The target is a TLDc domain-containing protein from Eumetazoa, possibly a single domain of it.

Target sequence: MVGVTWRLAFSTTRHGSSLKALYRKLSGTDSPALIVIKDAIFGAFLSHPLRLSEAFYGTGETFLFMLHPRYKCFRWTGENSFFIKGDLDCFAVGGGSGHFGLWVDENLFLGRSSPCYTFNNCCLSETDDFRIMELEVWTFSN

Starting nanobody, numbered sequentially along the chain: QVQLQESGGGLVQAGGSLRLSCAASGNSFSIFVMGWYRQAPGKEREFVAAILFSGYASYADSVKGRFTISRDNAKNTVYLQMNSLKPEDTAVYYCASLFSGYWGQGTQVTVSS

All structures and outcomes here are computed predictions, untested by experiment.

## Design 1

F32Y/L98G/F99Y is predicted to destabilize the complex greatly. In the starting binder, Phe32 in CDR1 rests against target Trp6, Leu34 and Trp138. In CDR3, Leu98 meets target Leu67 and Tyr71, and Phe99 meets target Leu34, Phe63 and Phe65. The variant cannot be placed reliably, so the cause is unclear.

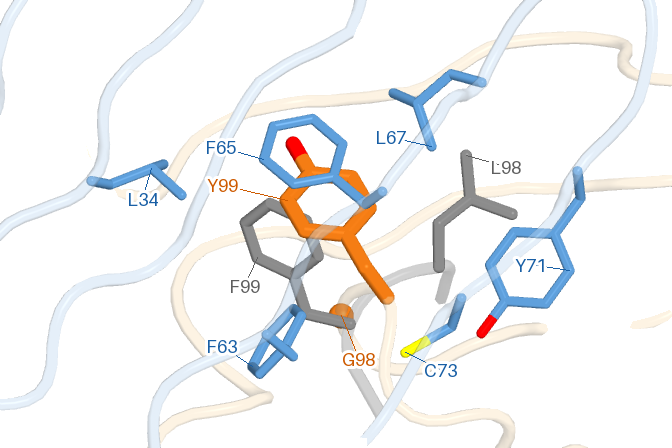
F99Y and L98G near target Leu34, Phe63, Phe65, Leu67 and Tyr71, with old side chains gray, new ones orange and target residues blue. Each close-up shows one of several predicted models, with close polar atoms joined by dashes; the description keeps to bonds found in a majority of the models.

## Design 2

F32D/S58G ranks about level with the parent sequence, which stays. Binder Asp32 makes no lasting contact, and Gly58 in CDR2 gives up target Ile41 and only grazes Leu67. The binder shifts, bringing its Ile31 against target Thr5 and Trp6, which may offset the lost aromatic ring.

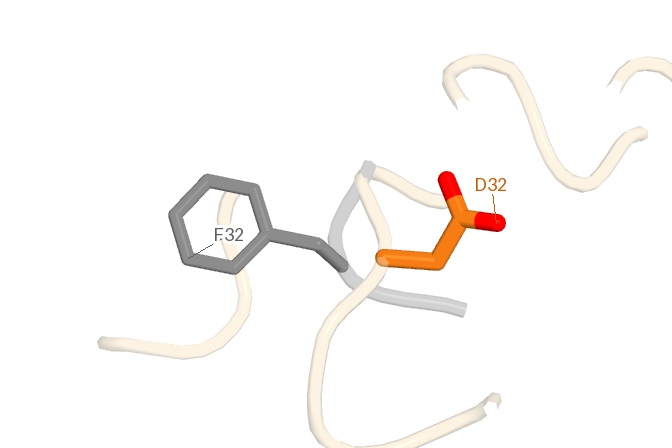
F32D, with the old binder overlaid on the new pose and no target residue close enough to draw.

## Design 3

F99Y alone is computed to be unfavorable. Binder Tyr99 keeps target Phe63 and gains a backbone hydrogen bond to Arg75, but loses Leu34 and Phe65. The added hydroxyl probably fits poorly in this hydrophobic patch.

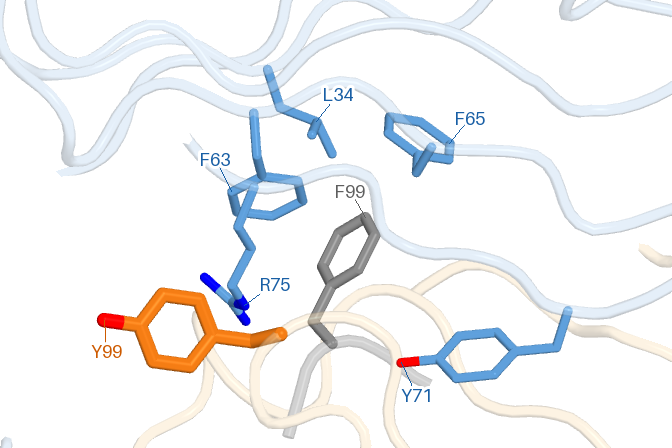
F99Y beside target Leu34, Phe63, Phe65 and Arg75.

## Design 4

With F32L/S58R, the modelled interface deteriorates sharply. The swaps remove the binder's ring beside target Trp6 and Trp138 and put a long, charged side chain where Ser58 met target Ile41. No dependable pose emerges to show which matters.

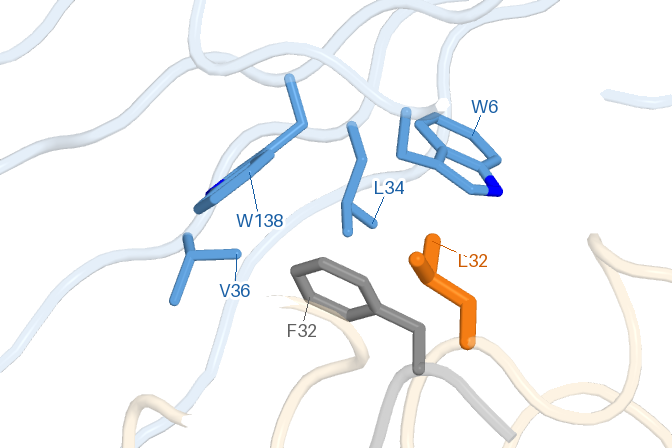
F32L with target Trp6, Leu34, Val36 and Trp138.

## Design 5

F29I/A50G leaves the ranking essentially unchanged and is not kept. In CDR1, Ile29 retains target Trp6 and Phe140 but loses Met1, Phe45 and Phe63. Binder position 50 only brushes target Leu67 either way, while binder Leu52 gains target Val36. A ring at 29 seems dispensable.

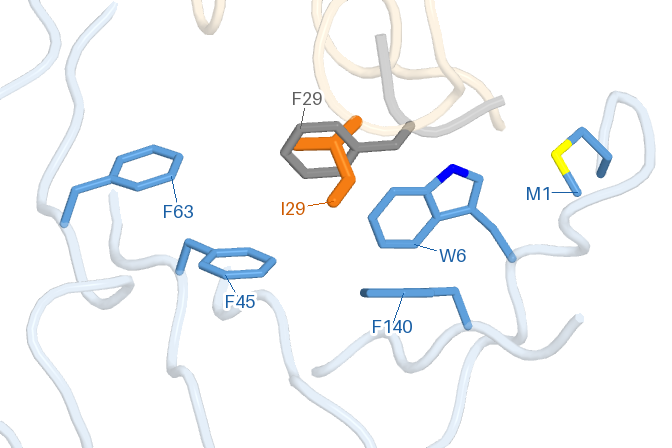
F29I among target Met1, Trp6, Phe45, Phe63 and Phe140.

## Design 6

F53Y is predicted to stabilize the complex and joins the parent sequence. Phe53 in CDR2 touched only target Trp6, whereas Tyr53 also reaches Trp138. The pose shifts too: binder Val33 moves from target Leu67 to Tyr71, and binder Leu52 picks up Leu67. Fuller aromatic contact with the tryptophans may explain the gain, though the repositioning could contribute.

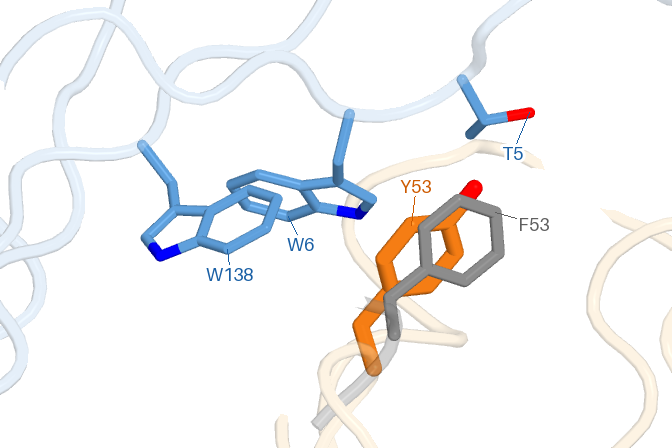
F53Y next to target Thr5, Trp6 and Trp138.

## Design 7

S28A/Y56L is superior by the score, and both swaps are carried forward. In CDR1, Ala28 loses serine's hydrogen bond to the target Ser141 backbone. It keeps its own backbone bond to Trp6 and its contact with Phe140, and now nestles against Thr5 and Trp6. In CDR2, Leu56 still touches target Lys38 but loses the hydrogen bond to it and the contact with Ile41. Closer packing at 28 is a plausible cause, but neither swap is isolated.

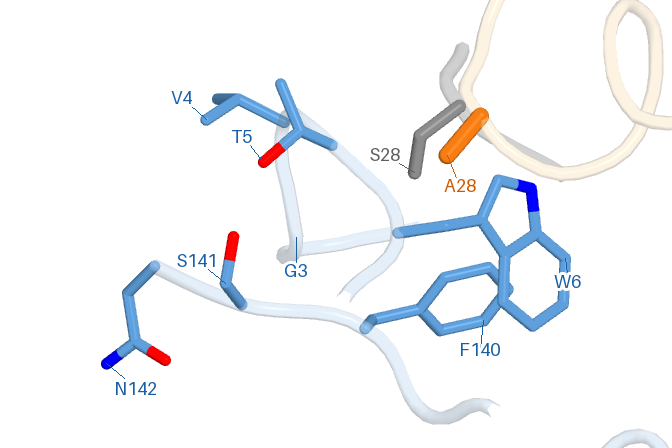
S28A near target Thr5, Trp6, Phe140 and Ser141.

## Design 8

F29L is computed to be roughly neutral, so the parent sequence stands. Binder Leu29 touches target Phe45 and Phe63 just as phenylalanine does, suggesting that an aliphatic side chain suffices.

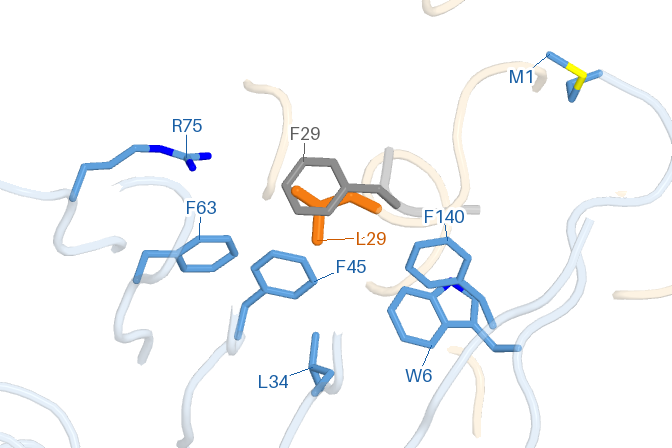
F29L facing target Phe45 and Phe63.

## Design 9

A28S/S58N ranks worse. Binder Ser28 trades target Thr5 for contact and a hydrogen bond with Val4. Binder Asn58 touches target His68, but loses the contact and hydrogen bond that Ser58 makes with Leu67 in the parent sequence. Either change could be responsible.

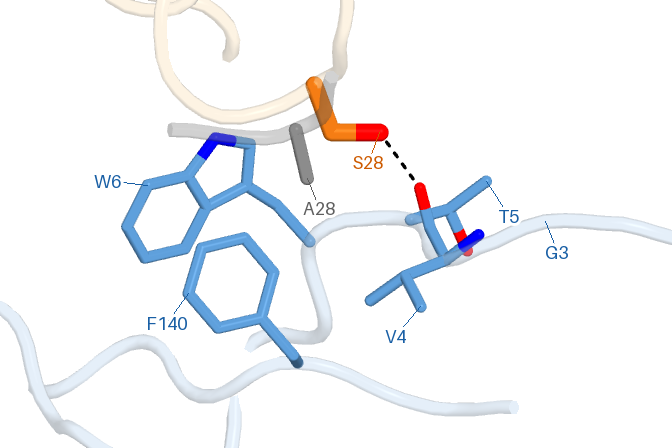
A28S alongside target Val4, Thr5, Trp6 and Phe140.

## Design 10

A28T/L52F/L98M is far inferior by the score. In a shifted pose, binder Thr28 keeps only target Trp6, without the backbone hydrogen bond. Binder Phe52 holds target Val36 and Ile41 but loses Leu67, while Met98 gains Leu67 and a backbone bond to Tyr71. Branched threonine may crowd the site at 28, though the swaps cannot be separated.

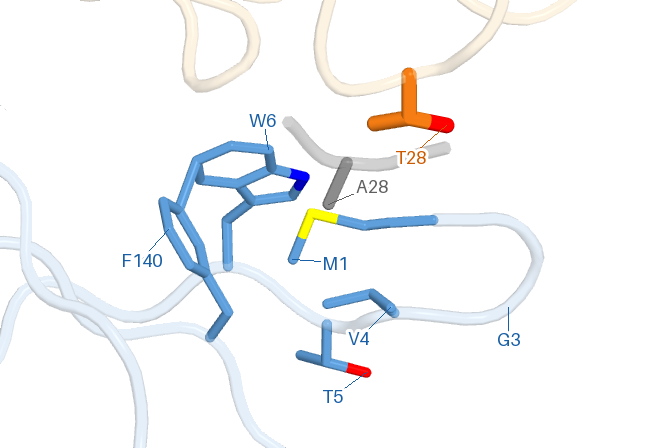
A28T near target Thr5, Trp6 and Phe140.

## Design 11

The modelled interface deteriorates with F32Y. Binder Tyr32 retains target Trp6, Leu34 and Trp138 and adds a hydrogen bond to Trp138. However, it loses Val36, and binder Ala28 loses its packing against Trp6. The new bond apparently does not repay the disturbed fit.

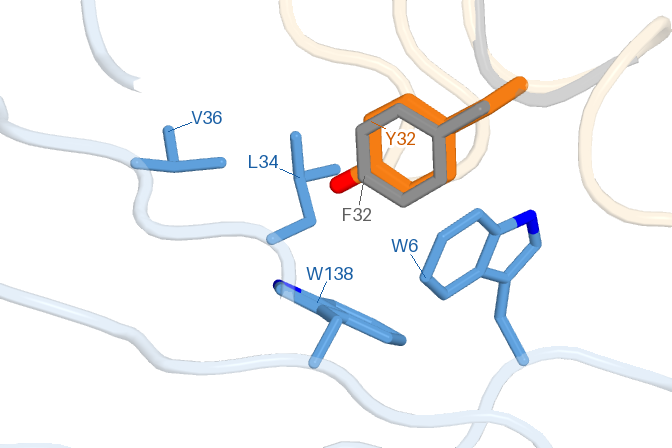
F32Y amid target Trp6, Leu34, Val36 and Trp138.

## Design 12

Y53T/S58F is computed to be strongly unfavorable. Binder Thr53 has no stable contact where tyrosine spanned target Trp6 and Trp138, and Phe58 leaves target Leu67 for Lys38 and Ile41. The binder shifts, and its Ala28 comes away from target Thr5, Trp6 and Phe140. Losing the ring at 53, adding bulk at 58, or both may unseat it.

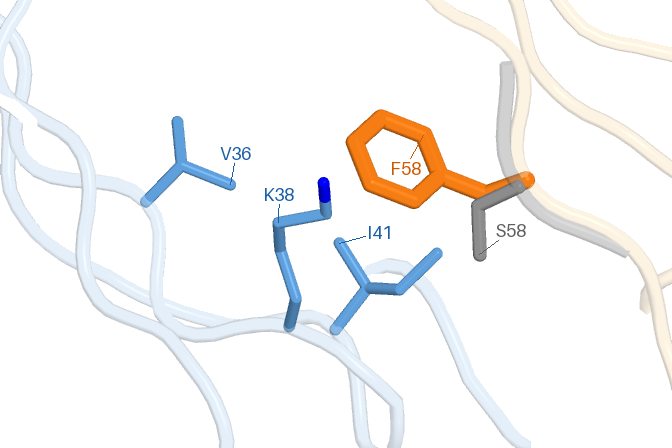
S58F near target Val36, Lys38 and Ile41, with the old binder overlaid on the new pose.

## Design 13

A28P/F32Y/Y53L ranks much worse. Binder Pro28 loses alanine's contacts, and proline has no backbone NH to offer target Trp6. Binder Tyr32, already unfavorable alone, loses target Val36 and Trp138. Binder Leu53 still reaches both tryptophans, so the visible losses lie at 28 and 32.

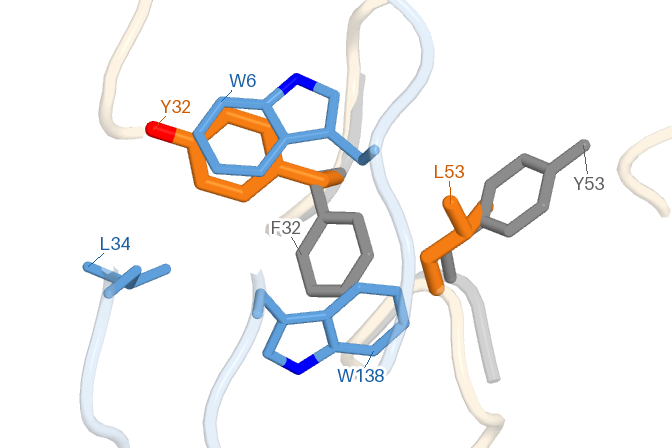
F32Y and Y53L by target Trp6, Leu34 and Trp138, with the old binder overlaid on the new pose.

## Design 14

A28Y is predicted to destabilize the complex. Binder Tyr28 keeps target Trp6, Phe140 and the backbone bond, and exchanges Thr5 for Met1 and Val4. These contacts do not explain the drop, though the ring may be too bulky so close to the target's N-terminal segment.

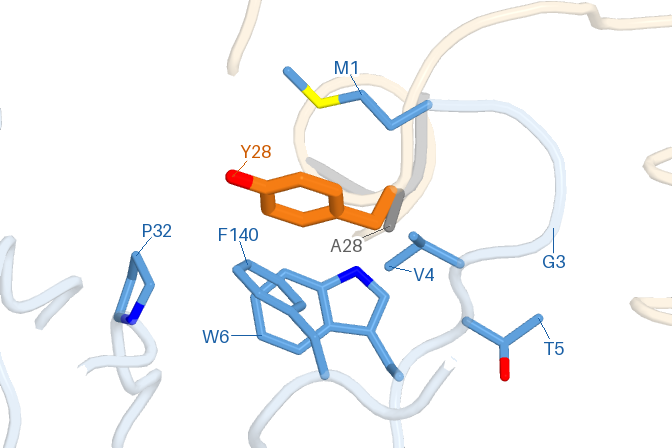
A28Y beside target Met1, Val4, Thr5, Trp6 and Phe140.

## Design 15

With V33L/L56Y/S58K, the modelled interface improves, and this design becomes the parent sequence. Leu33 in CDR1 touches target Tyr71, as valine did. The restored binder Tyr56 regains target Ile41 alongside Lys38. Binder Lys58 gives up serine's hydrogen bond but spans target Ile41 and Leu67, probably using its hydrocarbon stem. Better cover of Ile41 may help, although no single swap can be credited.

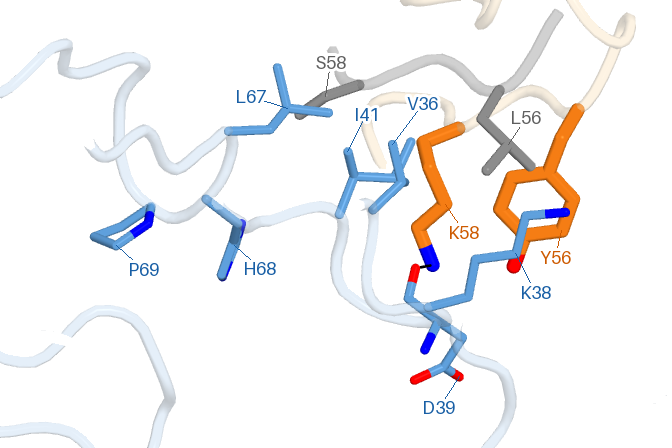
L56Y and S58K near target Lys38, Ile41 and Leu67.

## Design 16

L52F/K58D/L98F is inferior by a wide margin. Binder Phe52 adds target Leu67 to Val36 and Ile41, and Phe98 preserves leucine's interactions with target Tyr71. Binder Asp58 leaves target Ile41 and hydrogen-bonds to His68. The contacts hardly account for so large a fall, but crowding by the rings or a carboxylate against target Leu67 could contribute.

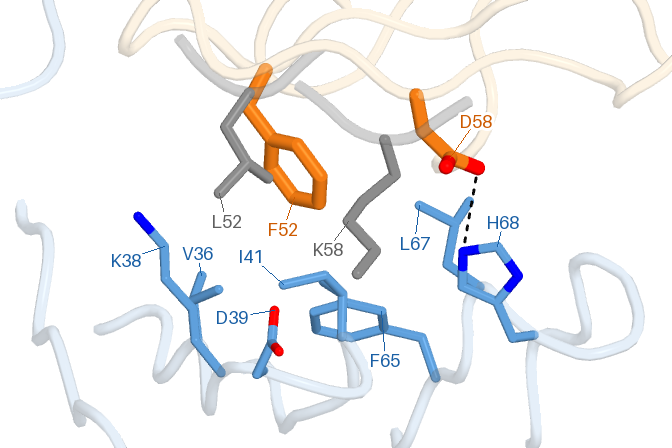
L52F and K58D near target Val36, Ile41, Leu67 and His68.

## Design 17

L52I/Y56N/F99M ranks far worse. Binder Ile52 loses target Val36, Asn56 hydrogen-bonds to target Lys38 but loses Ile41, and Met99 trades target Phe65 for Phe63 while keeping Leu34. Together, the swaps probably thin the hydrophobic packing.

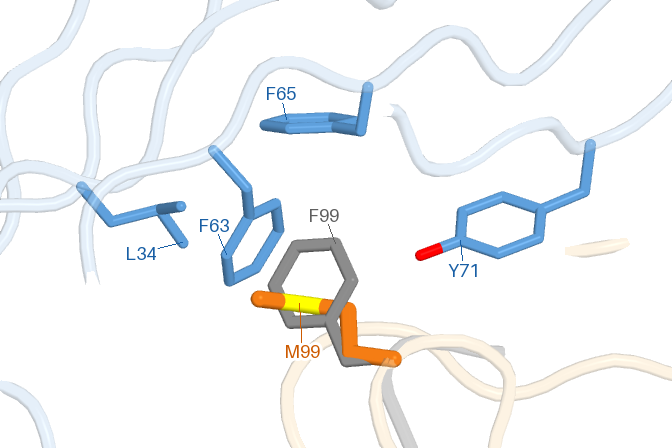
F99M with target Leu34, Phe63 and Phe65.

## Overall best design

Design 15 is the best, carrying S28A/V33L/F53Y/S58K. It ranks far better than the start, and its interface is predicted with confidence.

Final sequence: QVQLQESGGGLVQAGGSLRLSCAASGNAFSIFLMGWYRQAPGKEREFVAAILYSGYAKYADSVKGRFTISRDNAKNTVYLQMNSLKPEDTAVYYCASLFSGYWGQGTQVTVSS

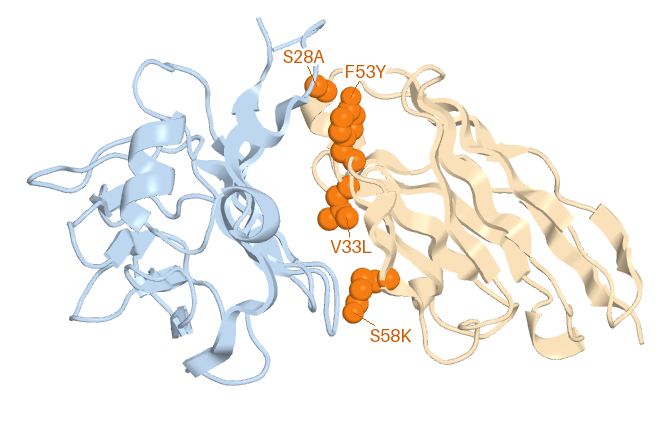
The final complex, with the target pale blue, the binder pale orange and side chains that differ from the start as orange spheres.

## What the target wants

The predictions favor a largely hydrophobic interface. Around target Trp6 and Trp138, they prefer binder Tyr53 to phenylalanine, and Phe32 to tyrosine, although Asp32 is tolerated in one shifted design. At binder position 28, they favor small alanine, with its backbone hydrogen-bonded to target Trp6. Binder Phe99 suits target Leu34 and Phe65, while position 29 accepts phenylalanine or leucine against target Phe45 and Phe63.

On evidence from combined swaps only, the predictions also favor binder Leu52, Tyr56 and Lys58 around target Ile41, and Leu33 and Leu98 against target Tyr71.

They argue against tyrosine at binder positions 28, 32 and 99. Less certainly, they disfavor threonine or proline at 28, phenylalanine at 52, and losing the ring at 53. An extra hydrogen bond is not expected to make up for lost hydrophobic fit.